Target, the Fe2OG dioxygenase domain of a putative prolyl 4-hydroxylase from Acanthamoeba polyphaga mimivirus: NAEDLQVVRYLPNQYYNEHHDSCCDSSKQCSEFIERGGQRILTVLIYLNNEFSDGHTYFPNLNQKFKPKTGDALVFYPLANNSNKCHPYSLHAGMPVTSGEKWIANLWFRE

Starting binder, a 124-residue nanobody: QVQLQESGGGLVQAGGSLRLSCTTSGFTSDIVLLSWFRQAPGEEREFVGAILRSSGSADYADSVKGRFTISRDNAKNTFYLQMNSLKTEDTAVYYCAKIEIKIDEFIIIARMYWGQGTQVTVSS

This is the structural model for those sequences.
């Protein structure tokens, strides 16, 4: 089941802190997230342009950063194998844009 | 190989409408994003909008929101861009494109496949 496609713009100095796309604790908020539509099991992050400085997608636990070409996508698994725990390698951040405008699309699939 | 072909471009007066079509050779994956981009002379290629083939969920660049609509006909391997209330700044070569996603590693860079482009010219 796919969530609605989300197009996002980042202006200079905008970023997004390290996070997981799935909800992986025992809080009430997490239980409600899962009840509404299940966990996110696949993330597709599409770069809609490339005409900006920096703005990489950074995976701290892999020590890797990615800035695909226009139209290309990063695809990864938010959940650890055969569990309801967040995959440690799926921790990621949107690094700050230093000039230009970054356009991406987020697409999440739920169980 | 993967082939996309645009059609329906042309000359139209400001305020008018035009419908573009994109026919693709087919799909090999369950996850397919179908999209439109455009490029005006001397500018970088710009996102216009996209639609998820399976659900029909679509979103658009702010500059075209409310005026442009993407739809698809999965039986015909075709998707469309309906352009209404056209402005002279919509003049560009319009490209259709798709991403097909096949998952076999933890992080994958999925490639977009592009059509050849069709010219849209909006006169005042």
């Amino acid at each position: 089941n796919a969530e609605d496609l989300q197009v996002v713009r980042y202006l200079p100095n905008q970023y997004y802190n390290e996070h997981h796309d799935s909800c992986c604790d025992s809080s009430k908020q997490c239980s409600e997230f899962i009840e509404r539509g299940g966990q996110r099991i696949l993330t597709v992050l599409i770069y809609l342009n490339n005409e900006f400085s920096d703005g990489h997608t950074y995976f701290p636990n892999l020590n890797q950063k990615f800035k695909p070409k226009t139209g290309d996508a990063l695809v990864f698994y938010p959940l650890a194998n055969n569990s309801n725990k967040c995959h440690p390698y799926s921790l990621h951040a949107g690094m700050p844009v230093t000039s230009g405008e970054k356009w991406i699309a987020n697409l999440w699939f739920r169980e | 190989q993967v082939q996309l072909q645009e059609s329906g471009g042309g000359l139209v007066q400001a305020g008018g409408s035009l419908r573009l079509s994109c026919t693709t050779s087919g799909f090999t994956s369950d996850i397919v994003l179908l999209s439109w981009f455009r490029q005006a002379p001397g500018e970088e290629r710009e996102f216009v909008g996209a639609i998820l083939r399976s659900s029909g969920s679509a979103d658009y660049a702010d500059s075209v929101k409310g005026r442009f609509t993407i739809s698809r006909d999965n039986a015909k391997n075709t998707f469309y861009l309906q352009m209404n209330s056209l402005k002279t700044e919509d003049t560009a070569v319009y490209y259709c494109a798709k991403i097909e996603i096949k998952i076999d590693e933890f992080i994958i860079i999925a490639r977009m496949y592009w059509g050849q482009g069709t010219q849209v010219t909006v006169s005042s």

The site was a largely hydrophobic surface formed by target strands carrying V7, V44, I46, A73, V75, L107 and F109, with adjoining loops and helical residues. The binder's CDR3 made backbone hydrogen bonds along the target strand containing A73 and V75, while CDR1, CDR2 and the framework covered other parts of the surface. Numbering is sequential along each chain and follows no antibody scheme. All structures were computer models, and all binding effects were predicted from them, not measured.

Variant 1 changed I to L at position 109, in CDR3. Note: this edit was expected to leave the complex about as strong as before. Isoleucine had only grazed target F66, P68 and their neighbors. Leucine settled against P68, but binder L52 lost its packing with target F109, and binder D59 with target L5. The starting design remained the parent, the best design so far.

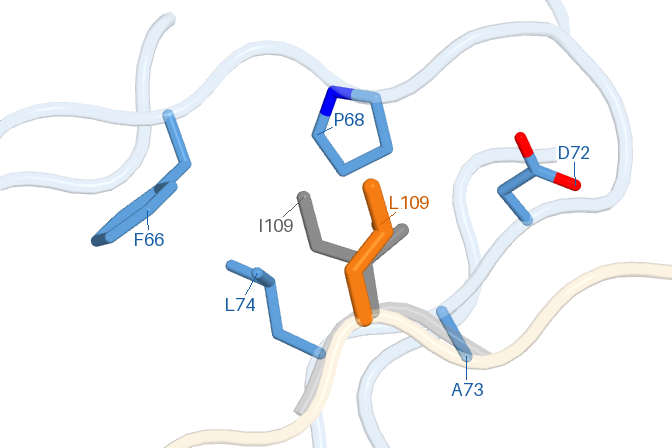
I to L at position 109 near target F66, P68 and L74, with the old side chain gray, the new one orange and target residues blue. These views use one predicted model apiece and draw its polar contacts as dashes; the text follows the consensus of the predictions, so the two can differ.

Variant 2 combined I to E at position 99 with R to T at position 111, both in CDR3. Bottom line on the pair: much poorer predicted binding. In the parent, I99 rested on target I46 and R111 brushed target D72. The variant could not be placed reliably. Burying a carboxylate beside I46 was a plausible cause, though the edits were not separated.

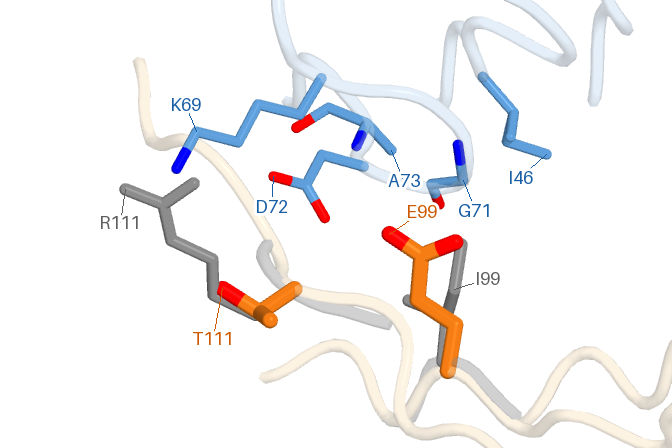
I to E at position 99 and R to T at position 111, near target I46, D72 and A73.

Variant 3 changed I to V at position 103, in CDR3. As far as predicted binding went, the edit was about neutral. Valine kept isoleucine's contacts with target L42 and Y77, suggesting that the extra carbon was dispensable. The parent was retained.

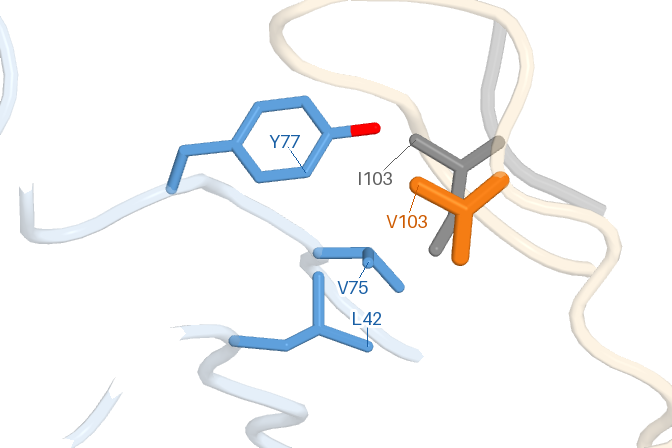
I to V at position 103, near target L42, V75 and Y77.

Variant 4 changed L to N at position 33, in CDR1. Note: this was expected to weaken the complex greatly. Leucine had lain against target L5 and I46, whereas asparagine gave no dependable pose. The two are similar in size, so the likely problem was a polar amide facing hydrocarbon that could not satisfy its hydrogen bonds.

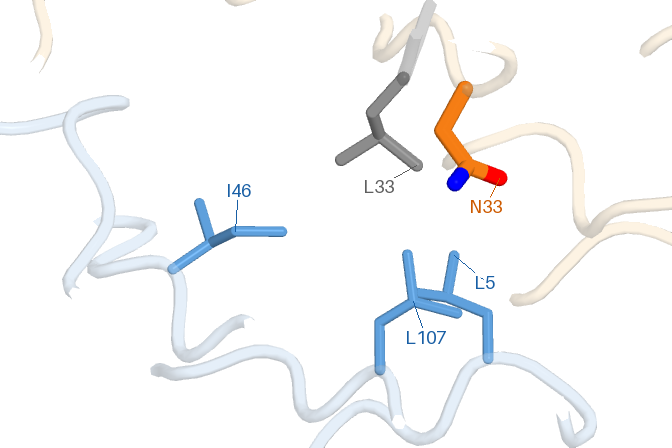
L to N at position 33, laid onto the parent's pose near target L5, I46 and L107.

Variant 5 changed L to W at position 33. Bottom line on tryptophan: far poorer modelled binding. No credible arrangement emerged to replace leucine's packing against target L5 and I46. The indole is largely nonpolar, but it may have been too bulky for the space.

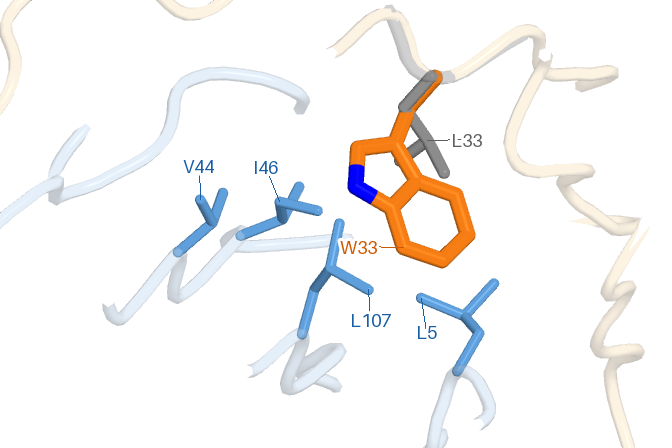
L to W at position 33, laid onto the parent's pose near target L5, V44 and I46.

Variant 6 paired L to M at position 52, in CDR2, with R to H at position 111. For predicted binding, the pair was roughly neutral. Methionine covered target L107 and F109 as leucine had. Histidine packed against and hydrogen-bonded to target D72, which arginine had only skimmed, and binder I99 and I109 also gained contacts. The added contacts brought no evident advantage, and neither edit was kept.

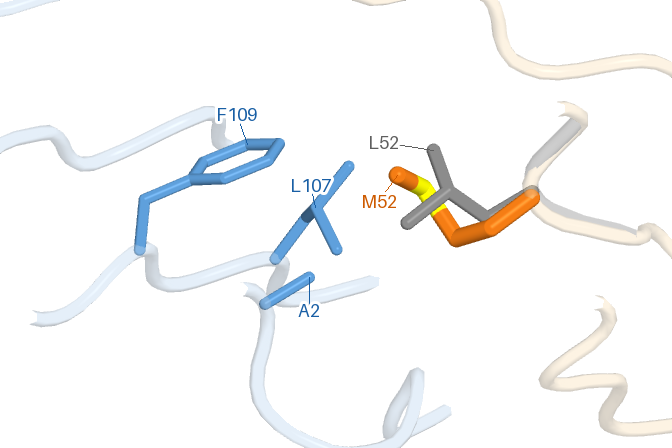
L to M at position 52, near target A2, L107 and F109.

Variant 7 changed L to F at position 33. Note: the strength of the complex was expected to stay essentially unchanged. Phenylalanine took over leucine's contacts with target L5 and I46, so this patch apparently had room for a plain nonpolar ring. The parent kept leucine.

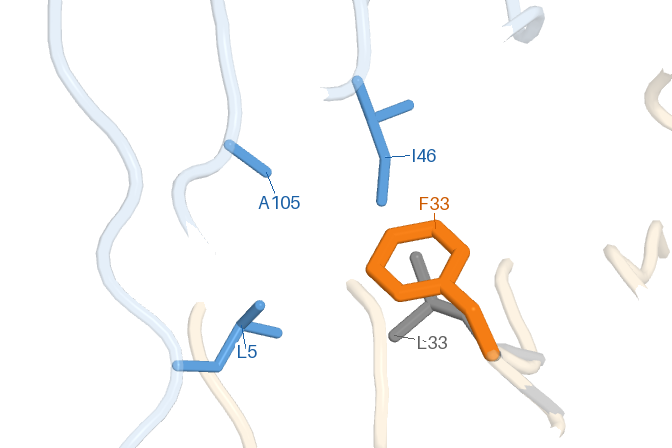
L to F at position 33, near target L5, I46 and A105.

Variant 8 combined L to Y at position 33 with L to N at position 52. Bottom line on these edits: much poorer computed binding. The leucines had covered target L5 and I46, and L107 and F109, respectively, and the variant had no trustworthy pose. Each edit brought a polar group to a hydrophobic patch, so either or both could have been responsible.

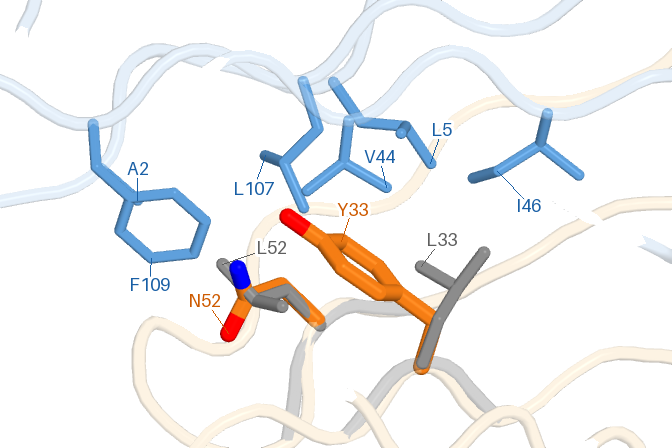
L to Y at position 33 and L to N at position 52, laid onto the parent's pose near target L5, I46, L107 and F109.

Variant 9 changed A to V at position 110 and M to S at position 112, both in CDR3. As far as predicted binding went, the pair was highly beneficial, and this became the parent. Valine preserved the backbone hydrogen bond with target A73. Serine retained methionine's contact with target G71 and backbone bond to target D72, and added a side-chain hydrogen bond to D72. Binder I107 gained packing with target F76, and binder I109 with target P68 and L74. Valine's preference for extended backbones and serine's fit at a polar spot may both have helped, but neither was tested alone.

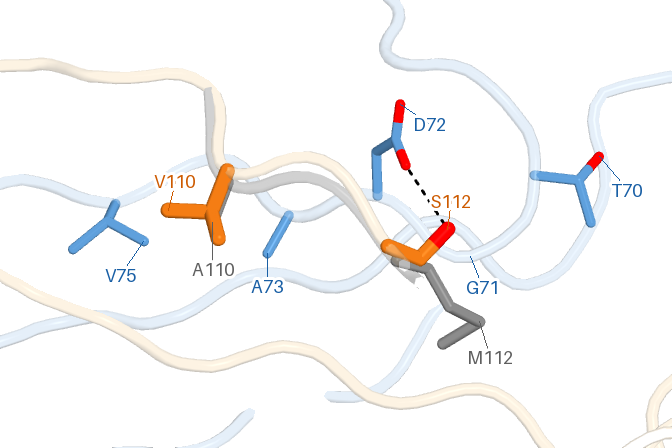
A to V at position 110 and M to S at position 112, near target G71, D72, A73 and V75.

Variant 10 changed I to Y at position 109. Note: this was expected to leave the complex about as stable as the parent's. Isoleucine now lay against target F66, P68 and L74. Tyrosine instead contacted target P68 and D72, hydrogen-bonding to D72 and the target K69 backbone, while binder I103, F106 and I107 each lost some packing. Gains and losses may have cancelled, and the edit was dropped.

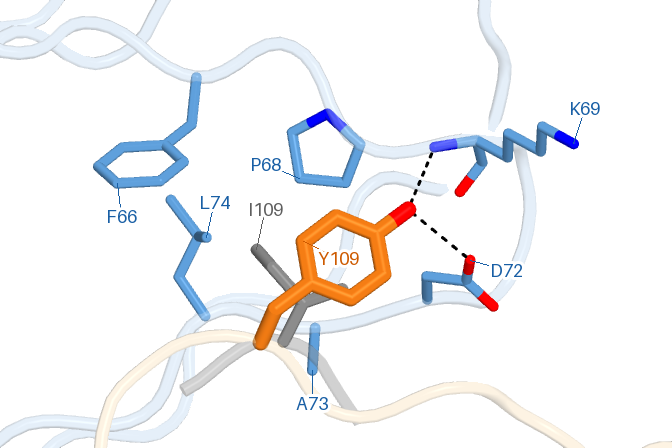
I to Y at position 109, near target F66, P68, K69, D72 and L74.

Variant 11 changed I to V at position 108, in CDR3. Bottom line on this edit: improved predicted binding, and it was carried forward. Valine kept the backbone hydrogen bond with target V75 but gave up isoleucine's side-chain packing there. The contacts did not explain the gain.

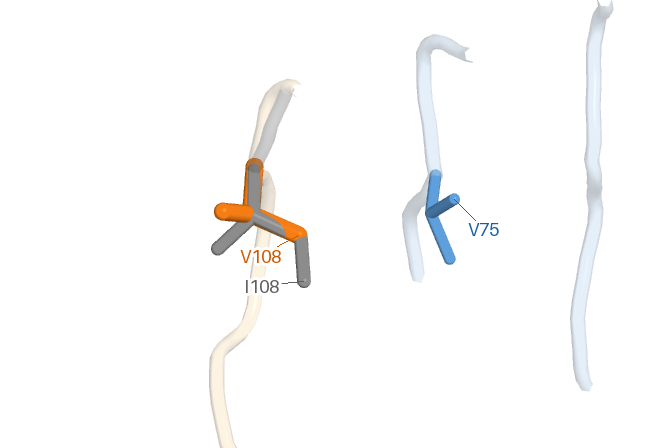
I to V at position 108, beside target V75.

Variant 12 combined F to V at position 106 with S to N at position 112, both in CDR3. For modelled binding, the pair was detrimental. Phenylalanine had nestled among target Y77, H87, Y89 and S90, with a backbone bond to Y77, whereas valine only grazed target V75 and Y77. Asparagine added packing against target D72 but lost the hydrogen bond that serine made in this parent to the target G71 backbone. Losing the aromatic contacts seemed the likelier cause, although neither edit was isolated.

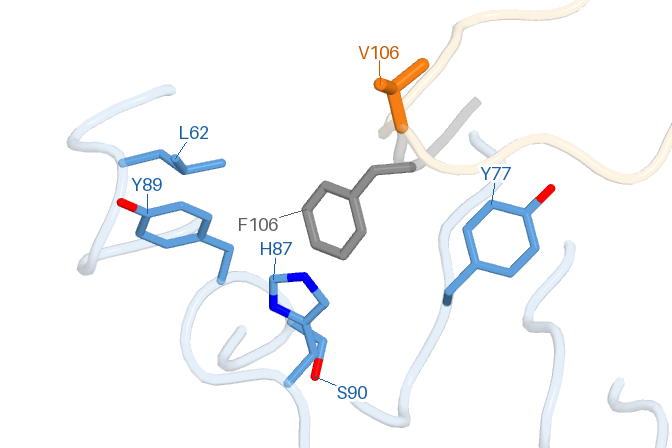
F to V at position 106, near target Y77, H87, Y89 and S90.

Variant 13 changed I to G at position 31, in CDR1, and D to G at position 59, in CDR2. Note: together these were expected to weaken the complex severely. Position 31 lost its hold on target F109, and position 59 lost both its packing against target V7 and its hydrogen bond to that residue's backbone. Binder framework residue F47 also came off V7. Glycine's flexibility may have compounded the loss of the side chains.

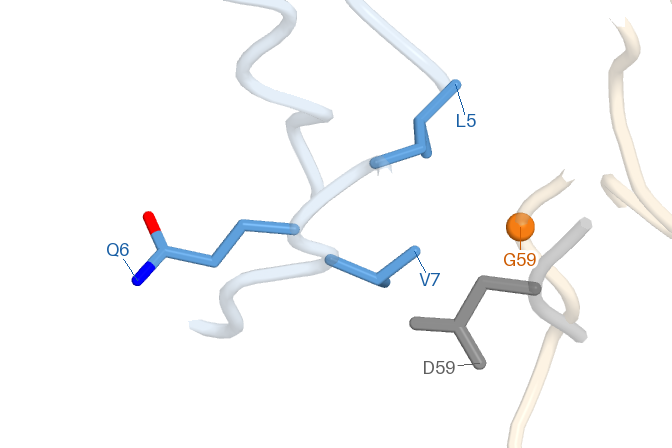
D to G at position 59, near target L5, Q6 and V7.

Variant 14 changed D to F at position 104, in CDR3. Bottom line on phenylalanine here: far poorer predicted binding. The variant could not be positioned with confidence, which aspartate's glancing contact with target Y77 did not explain. Aspartate often stabilizes turns, so it may have supported the loop's shape.

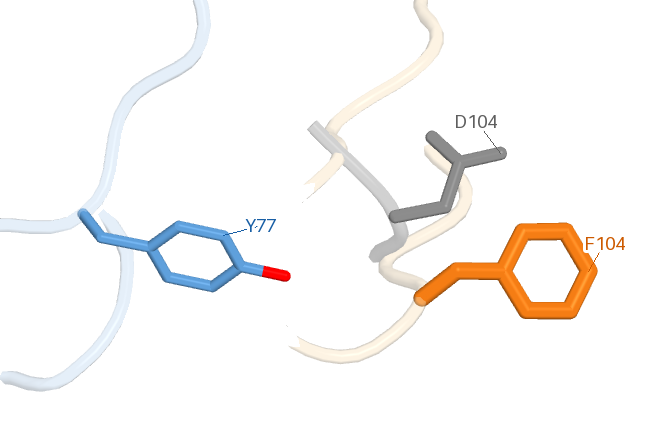
D to F at position 104, laid onto the parent's pose beside target Y77.

Variant 15 changed I to L at position 99. As far as computed binding went, the edit was beneficial, and it joined the parent. Isoleucine had by this stage made only marginal contact with target I46, G71 and A73. Leucine packed against I46 and A73, and binder I103 gained contact with target V75. Branching farther from the backbone probably suited the shape of this patch.

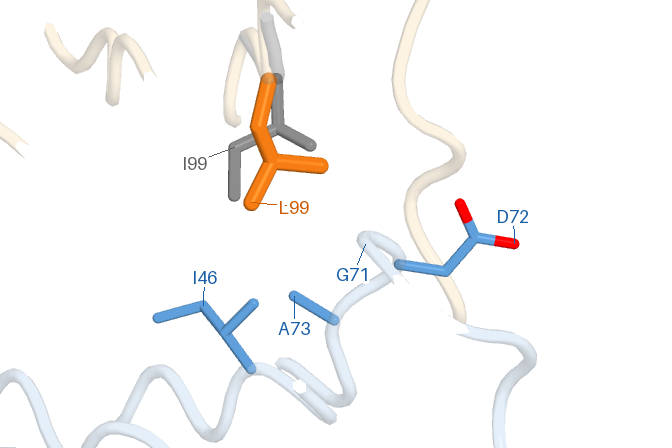
I to L at position 99, near target I46, G71 and A73.

Variant 16 combined L to I at position 99 with R to Y at position 111. Note: the pair was expected to weaken the complex, and it was not kept. Isoleucine again fell short of firm contact with target I46 and A73, while tyrosine lay against target D72 as arginine had. Given variant 15, the reversal at position 99 was the likely cause, leaving tyrosine's own effect unresolved.

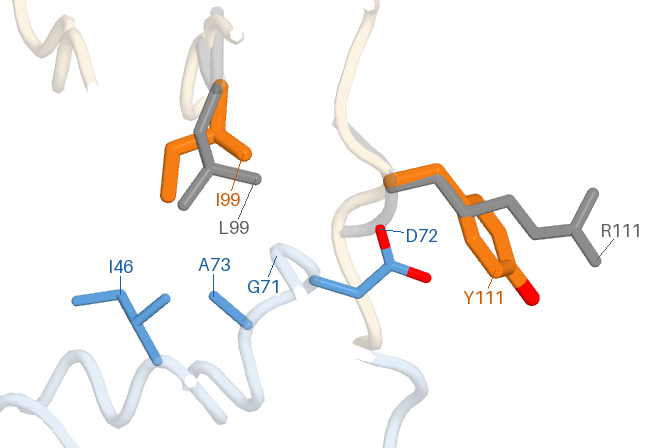
L to I at position 99 and R to Y at position 111, near target I46, D72 and A73.

The best design overall was variant 15, which carried L99, V108, V110 and S112 and was predicted to bind far better than the start, with a confidently modelled interface.

Its sequence: QVQLQESGGGLVQAGGSLRLSCTTSGFTSDIVLLSWFRQAPGEEREFVGAILRSSGSADYADSVKGRFTISRDNAKNTFYLQMNSLKTEDTAVYYCAKLEIKIDEFIVIVRSYWGQGTQVTVSS

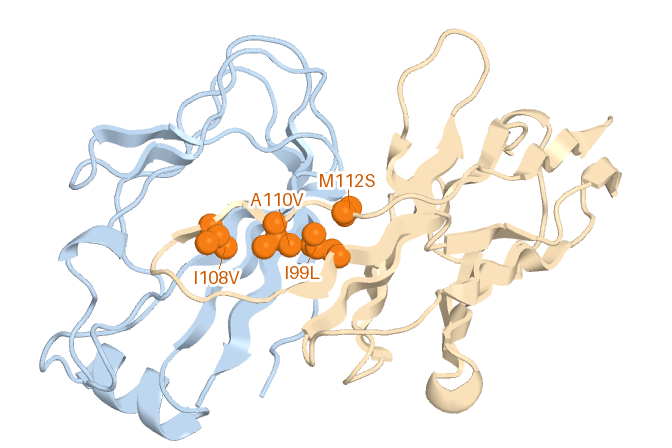
The whole final complex, with the target pale blue, the binder pale orange and side chains that differ from the start as orange spheres.

For this target, the predictions favored an extended CDR3 whose backbone at positions 106, 108, 110 and 112 bonded to target Y77, V75, A73 and D72, respectively. On the binder, they preferred valine at 108, valine at 110 together with serine at 112, and leucine over isoleucine at 99. Nonpolar side chains at 101, 103, 107 and 109 and the ring of F106 supplied the surrounding packing. Outside CDR3, the models supported leucine or phenylalanine at 33, leucine or methionine at 52, and keeping binder I31 and D59.

The predictions argued against asparagine or tryptophan at binder position 33 and phenylalanine at 104. Paired edits also cast doubt on a charge at 99, tyrosine at 33, asparagine at 52, a small residue at 106 and glycine at 31 or 59. Extra hydrogen bonds from 109 or 111 brought no predicted gain, so the modelled priority was well-fitted hydrophobic side chains around an intact backbone pairing.